The site on this thioesterase asks two different things of a binder. One part is the exposed edge of a β-strand, whose backbone wants hydrogen-bonding partners and whose side chains are mostly greasy. Around it lie a tyrosine-rich helix and loops carrying acidic, basic and aromatic groups. A binder has to satisfy the strand, cover the grease, and still place its charges sensibly. No binding has been measured for anything here: every structure and every outcome is a computed prediction.

The target, an acyl-CoA thioesterase from Anthocerotibacteraceae: MSQRQTFPIKVYYADTDSAGIVYYANYMRWMEMARCEFLEHLGTDVPGIQAGGVVVVVARAGLTYHKPGRFGDRLELVVWTSEVTGLSFKFNYQFLRPEAHGSTLLVEAHTLMVCVDSTDFRLLPVPRVLLPLLEQSALP
The starting binder, a minibinder of 64 residues: MFFFEIEVTIDYPSKDDDDDKPGKAKLKATVLGEGANPSFFKEVDEEADEVFKKAHELFKKFLK

Structure prediction before any mutation:
Amino acid sequence: MSQRQTFPIKVYYADTDSAGIVYYANYMRWMEMARCEFLEHLGTDVPGIQAGGVVVVVARAGLTYHKPGRFGDRLELVVWTSEVTGLSFKFNYQFLRPEAHGSTLLVEAHTLMVCVDSTDFRLLPVPRVLLPLLEQSALP
Amino acid sequence: MFFFEIEVTIDYPSKDDDDDKPGKAKLKATVLGEGANPSFFKEVDEEADEVFKKAHELFKKFLK
Repeated sequence: MSQRQTFPIKVYYADTDSAGIVYYANYMRWMEMARCEFLEHLGTDVPGIQAGGVVVVVARAGLTYHKPGRFGDRLELVVWTSEVTGLSFKFNYQFLRPEAHGSTLLVEAHTLMVCVDSTDFRLLPVPRVLLPLLEQSALP
Repeated sequence: MFFFEIEVTIDYPSKDDDDDKPGKAKLKATVLGEGANPSFFKEVDEEADEVFKKAHELFKKFLK
């Protein structure tokens, strides 16, 4: 089953610069939070994977900023996976601001995820408990 | 060897009647290391933070 998951984000004053524009680093923080939630919604025991010595890390990130997020915005962060392999998988992100006539795309992004050993930091395959869930949920 | 790559694109669409001068910019950083150890990720965090700060200031310029 393919899945797009949506996470609500409320932009607070603390998320913004003095002009009320969201600091760009906050989009990365929201993306990280959403990745954790996404994996948990798939039924993944994320703390258990980490306790087993596997860390899921970002190897590549691409972000495109089209329009600013501003103090007081209520955004929808849409997340889905694609390009799932035994060694990596890709998260895709769209930050949308709902409007009366649809949504405005503010930021879109992707992260290429890989797994490493927490002790010696060598690359590891995507964990067996996670890979089938990613394969079943991924979009083209 | 292990690497991290970040690319940030600023795509400023309010320049449509100024298509001759679109508000596009790309910022890239690559961090290389012998492994994905803590010192590597500290460098990744520092480089990513610098990219985001620069991108934020550039985007603000395109809005004004």

In the starting model, binder strand 1 runs along target residues 57–65. Binder E5, E7, T9 and D11 make backbone hydrogen bonds there, while F2, F4, I6 and V8 cover nonpolar surface. The binder's first helix lays F52, A55, H56 and F59 over target Y24 and its neighbors, and K60 forms a salt bridge with target D17. This is the first working design.

Round one is a single substitution, E5H. Binder E5 sits mid-strand, with backbone hydrogen bonds to target A59 and A61 and a salt bridge to target R60. It seems that E5H, when placed in the working design, is unfavorable to predicted binding. The model finds no reliable placement for H5; a likely cost is the negative charge that faced R60. E5 stays.

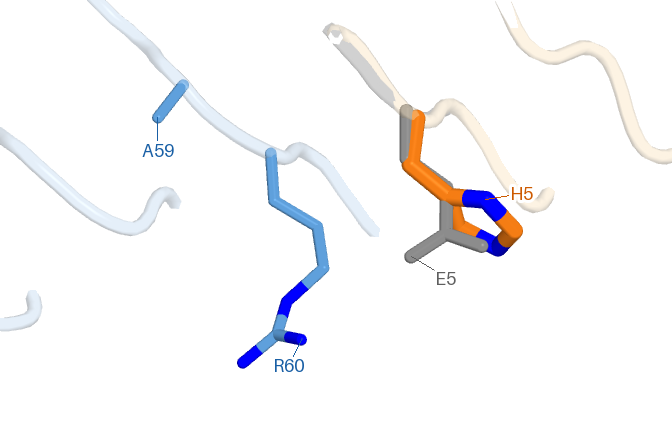
Close-up of E5H near target A59 and R60, with the old side chain gray, the new one orange and the target's residues blue. Throughout, dashed lines are the polar contacts of just the one model drawn; a bond that most other predictions lack is treated as absent in the text.

The next round trims the binder's first residue, M1G. M1 lies in a loop and has no lasting contact with the target. I'd call M1G a predicted loser for binding the target. G1 has no dependable pose either, and the contacts don't explain the drop. M1 is kept.

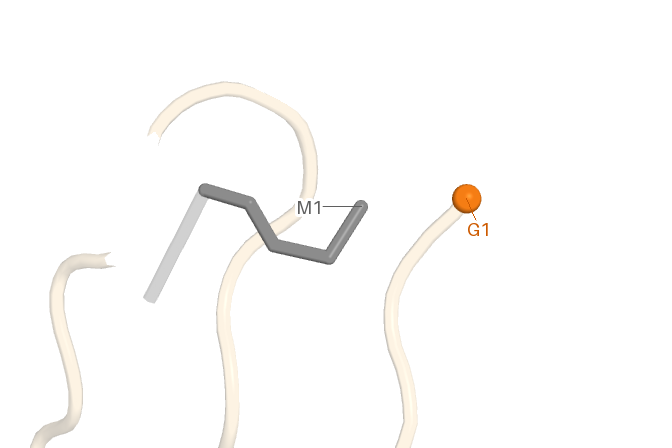
Close-up of M1G, laid onto the earlier design's pose, with no target residue near enough to be drawn.

Now three substitutions go in together: F3Y/E5V/A36W. F3 only grazes target A59, E5 has the contacts already described, and loop residue A36 brushes target V116 and F121. The complex formed by the target and the binder bearing F3Y/E5V/A36W is, by prediction, about as tight as with the working design. Y3 still grazes A59. V5 keeps both backbone hydrogen bonds but gives up the salt bridge, while W36 settles against target V57, A59 and V116. Perhaps the new nonpolar contact offsets the lost charge pair. The working design is unchanged.

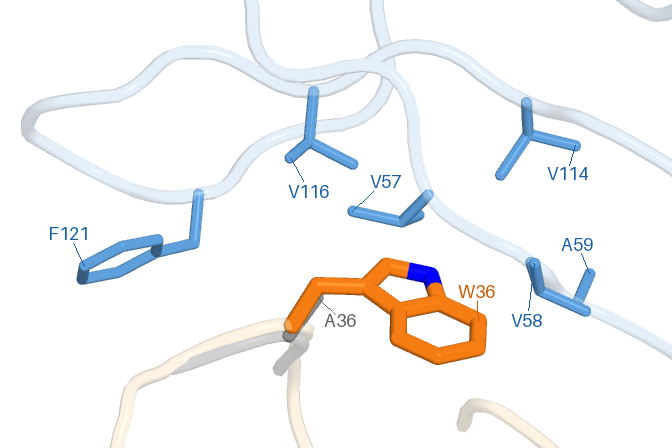
Close-up of A36W among target V57, V58, A59, V114, V116 and F121.

P13A/F52W/A55L comes next. Binder P13 skims target H66; on the helix, F52 covers target Y24, A25, M28 and L63, and A55 rests against Y24. The P13A/F52W/A55L variant looks like a much worse binder than the working design in the predictions. None of the three new residues is placed with confidence. Two larger side chains on one helix face may crowd Y24, though the round can't separate them. All three revert.

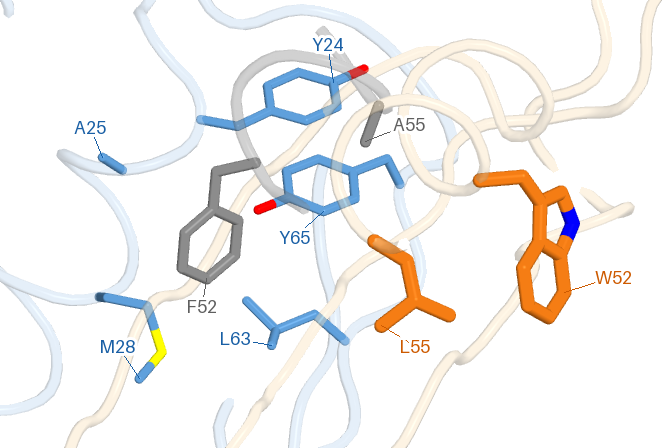
Close-up of F52W and A55L, laid onto the earlier design's pose, with target Y24, A25, M28, L63 and Y65.

F3K returns to strand position 3, where the phenylalanine makes only glancing contact with target A59. All told, the F3K variant is predicted to bind the target more strongly. K3 touches A59 just as lightly, so the contacts don't account for the gain; a charged side chain may simply suit a spot with so little to cover. F3K is carried forward.

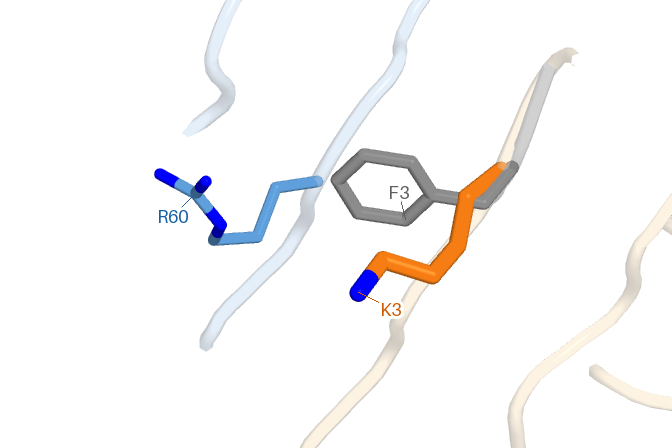
Close-up of F3K near target R60.

The following round pairs F41K with D49L. F41, on the binder helix, sits against target V57; D49 has no lasting target contact. F41K/D49L in the binder: likely a far poorer binder than the working design, as modelled. Neither new residue has a trustworthy pose. Lysine's charge is a poor match for V57, which may be part of the trouble, but D49L shares the round. Both are dropped.

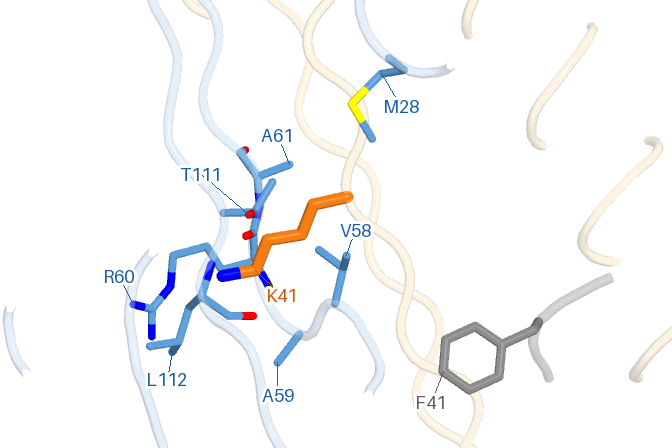
Close-up of F41K, laid onto the earlier design's pose, with target M28, V58, A59, R60, A61, T111 and L112.

F4Y/P38I/F59Y touches three contact points at once. Binder F4 covers target V58 and A59, P38 lies against target F121, and F59 reaches target Y24, H66, K67 and P68. It seems that F4Y/P38I/F59Y, when placed in the working design, is strongly unfavorable to predicted binding. The new contacts can't be read with confidence. Two added hydroxyls make greasy positions more polar, a plausible but unproven cause. The working design stands.

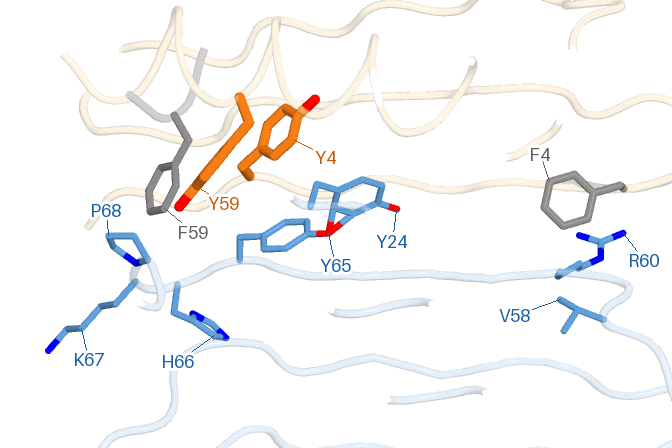
Close-up of F59Y and F4Y with target Y24, V58, R60, Y65, H66, K67 and P68.

Then E5W/E7T/P38Y. E5 has its salt bridge to target R60 and its backbone bonds; E7 makes backbone hydrogen bonds with target A61 and L63; P38 still rests on F121. I'd call E5W/E7T/P38Y a heavy predicted loser for binding the target. No new residue is reliably placed. The set removes two negative charges from the strand, which may hurt near R60, but no single substitution can be blamed. All three are set aside.

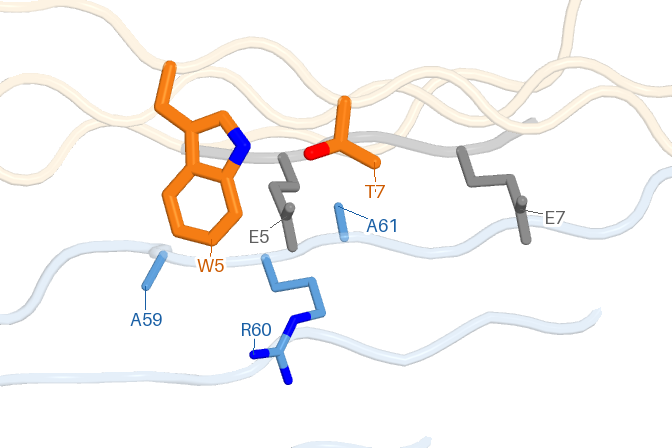
Close-up of E5W and E7T, laid onto the earlier design's pose, with target A59, R60 and A61.

A smaller relative follows, E7Q/P38Y, at the same E7 and P38 with the same contacts as before. The complex formed by the target and the binder bearing E7Q/P38Y is likely much looser than with the working design, by prediction. Again neither residue has a firm pose. Glutamine is close to glutamate in size but lacks its charge; whether that matters, or P38Y does, stays open. E7 and P38 remain.

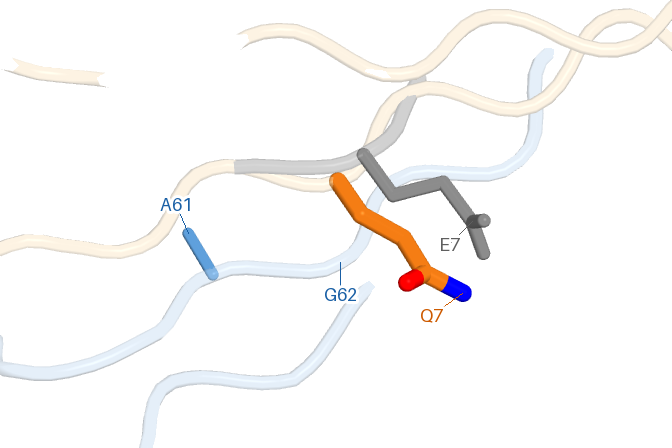
Close-up of E7Q with target A61 and G62.

V8I is tested alone. Binder V8 sits on the strand against the ring of target Y65, and isoleucine is only slightly larger. The V8I variant looks like a much worse binder than the working design in the predictions. I8 isn't placed with confidence, and nothing in the contacts explains so large a drop from so small a change. V8 returns.

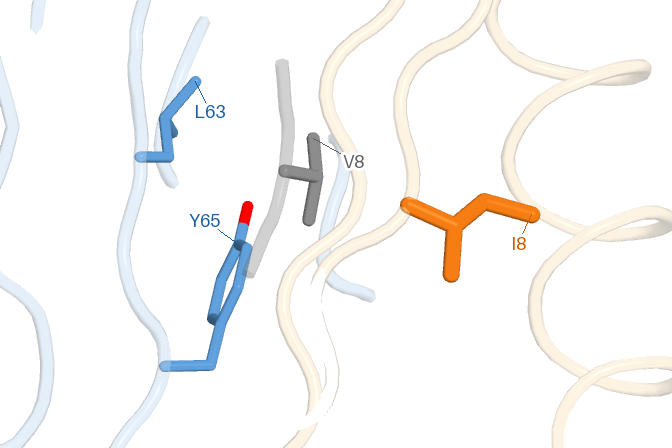
Close-up of V8I, laid onto the earlier design's pose, with target L63 and Y65.

V8I comes back in company, as V8I/F52A/H56W. V8 meets target Y65 and F52 covers Y24, A25, M28 and L63. H56 hydrogen-bonds to target D17 and to the backbone of V22, and lies against I21, Y23 and Y24. All told, the V8I/F52A/H56W variant is predicted to bind the target far more weakly. No new contact is dependable. F52A gives up most of a large nonpolar side chain, a likely loss, but V8I was already costly by itself. None is kept.

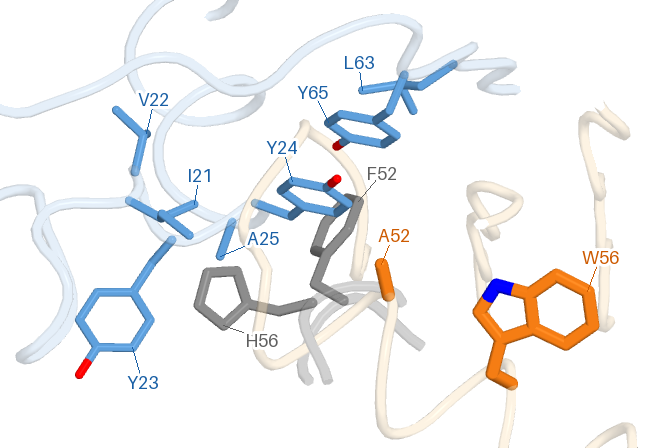
Close-up of H56W and F52A, laid onto the earlier design's pose, with target I21, V22, Y23, Y24, A25, L63 and Y65.

E5D/T9Y works along the strand. E5 is as before; T9 makes backbone hydrogen bonds with target L63 and Y65 and rests on T64. E5D/T9Y in the binder: likely a poorer binder than the working design, as computed. Y9 keeps all of T9's contacts. D5 keeps the salt bridge to R60 but loses the backbone bond with A59, so the shorter acid may fit less well, though T9Y can't be cleared. E5 and T9 stay.

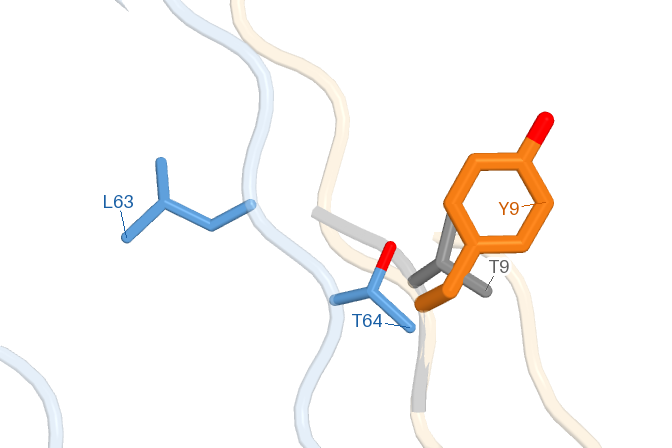
Close-up of T9Y with target L63 and T64.

V8I appears again, this time as V8I/D11V/G35K. V8 lies on target Y65. D11 has a backbone hydrogen bond with Y65, plus a side-chain hydrogen bond and packing at target H66. Loop residue G35 has no lasting contact. It seems that V8I/D11V/G35K, when placed in the working design, is strongly favorable to predicted binding. I8 keeps Y65; V11 keeps the backbone bond and the H66 packing but not the side-chain bond; K35 grazes target D120 and F121. Elsewhere, F2 gains A59 and I10 gains Y24, while H56 loses its bond to the V22 backbone. Since V8I did badly alone, the gain likely depends on D11V, G35K or the combination. All three are carried forward.

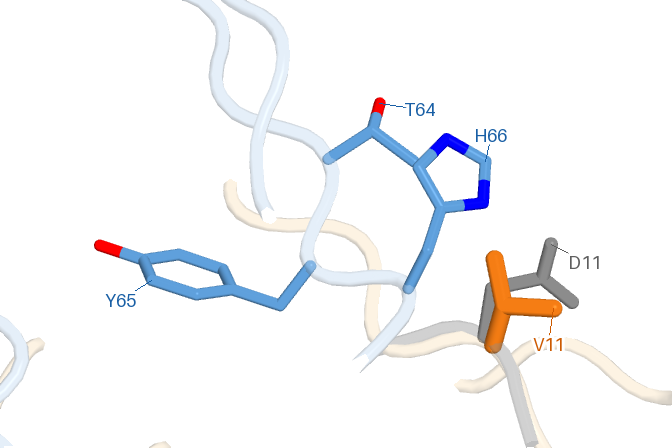
Close-up of D11V with target T64, Y65 and H66.

On this new background, H56W is tried by itself. H56 now hydrogen-bonds to target D17 and rests against I21 and Y23. I'd call H56W a predicted loser for binding the target. W56 lies against D17, I21 and Y24, but the hydrogen bond to D17 is gone, and tryptophan's bulk may not repay it. Binder I6 also loses target L63, F52 loses A25, and I10 trades Y24 for Y65. H56 stays.

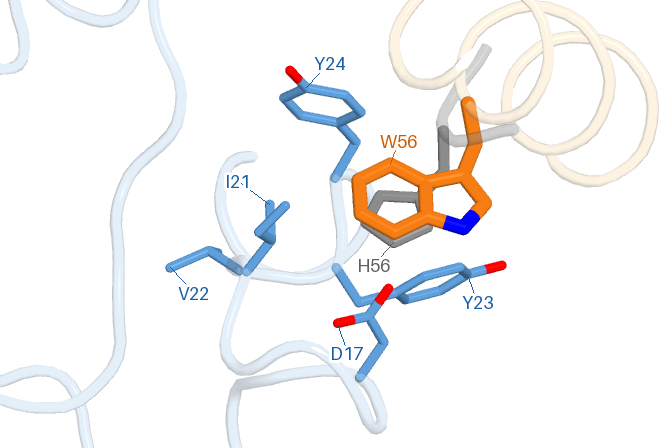
Close-up of H56W with target D17, I21, V22, Y23 and Y24.

V11N/F59Y probes the far end of the strand and the helix. V11 has its backbone bond with target Y65 and sits on H66; F59 covers Y24, K67 and P68. The complex formed by the target and the binder bearing V11N/F59Y is likely much looser than with the working design, by prediction. N11 keeps the backbone bond and adds a hydrogen bond to H66, but loses the packing there. Y59 keeps Y24 and P68 but not K67, and the binder's own L63 comes off P68. Added polarity at two nonpolar contacts is a possible cause. Neither is kept.

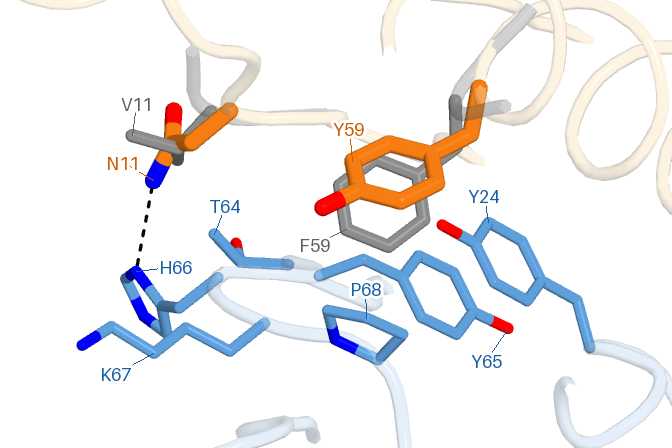
Close-up of F59Y and V11N with target Y24, T64, Y65, H66, K67 and P68.

V31L/N37T/F52L follows. V31 is on the binder's second strand, away from the target; N37 rests on target F121; F52 covers Y24, A25, M28 and L63. The V31L/N37T/F52L variant looks like a better binder than the working design in the predictions. L31 still touches nothing, T37 stays on F121, and L52 keeps all but L63. K35 now reaches F121, and H56 regains Y24 and the V22 backbone. Leucine is smaller than phenylalanine yet still nonpolar, which may suit this pocket, though the credit is shared. All three go forward.

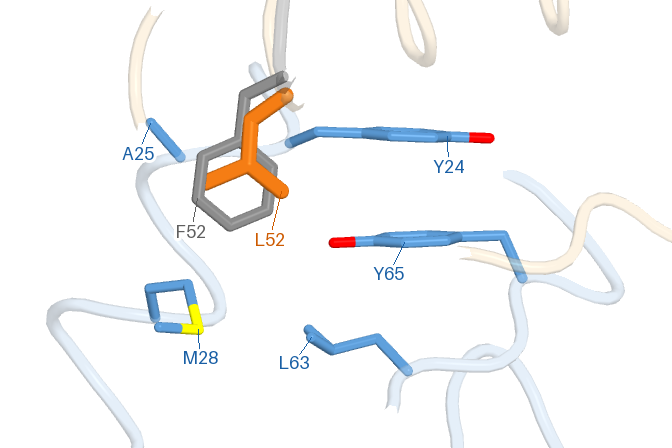
Close-up of F52L with target Y24, A25, M28, L63 and Y65.

I6L/A55G pairs strand with helix. I6 lies against target A61 and L63; A55 rests on Y24. All told, the I6L/A55G variant is predicted to bind the target more strongly. L6 keeps A61 but not L63, which I8 now covers; V11 gains Y65, and G55 only skims Y24. Binder F59 loses K67 and binder L63 loses P68. The contacts shift rather than clearly grow, so the reason stays unclear. Both are carried forward.

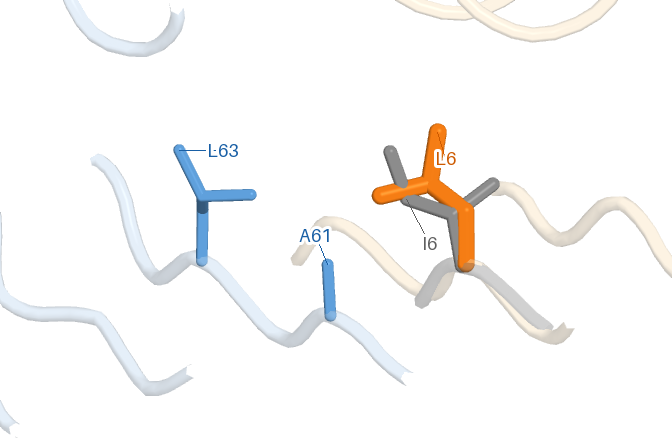
Close-up of I6L with target A61 and L63.

That last working design is the overall best, predicted to be far better than the start: MFKFELEITIVYPSKDDDDDKPGKAKLKATLLGEKATPSFFKEVDEEADEVLKKGHELFKKFLK

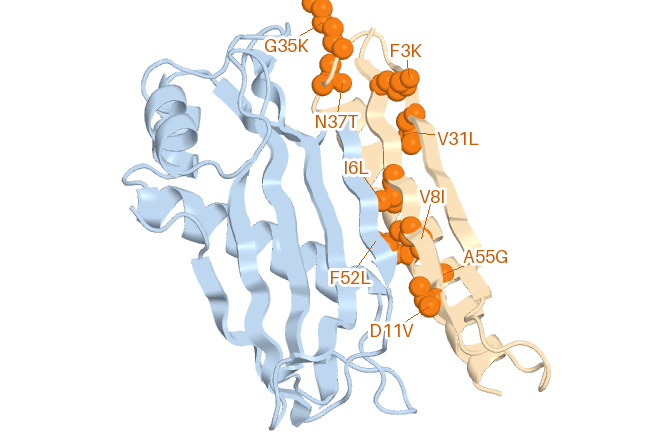
The whole final complex, target pale blue and binder pale orange, with the side chains that differ from the start as orange spheres.

What the predictions favor is a strand that feeds the target's edge with backbone hydrogen bonds from positions 5, 7, 9 and 11, while nonpolar side chains at 2, 4, 6, 8 and 10 cover the target from V57 to Y65 and reach Y24. Glutamate is the safest choice at 5: histidine alone does worse, and only a mixed round with valine breaks even. Valine at 11 sits in the best design, and asparagine there appears only in a losing pair. Isoleucine at 8 depends on its surroundings, so it should be tested in context.

On the helix, H56 is the clearest lesson: it hydrogen-bonds to target D17, and tryptophan loses that bond and ranks worse by itself. Position 52 wants a nonpolar side chain of moderate size; leucine is in the best design, while tryptophan and alanine appear only in losing sets. Position 55 seems to want something small beside Y24. Phenylalanine is favored at 41 and 59, and K60, never varied, pairs its charge with D17. In the loop, K35 bonds to the D120 backbone and T37 and P38 rest on F121; every round that replaces P38 fails badly, always alongside other changes. The things to avoid are lysine against V57, extra polarity where F59 meets Y24 and P68, and bulk at 55, each a cautious reading because those substitutions never came alone.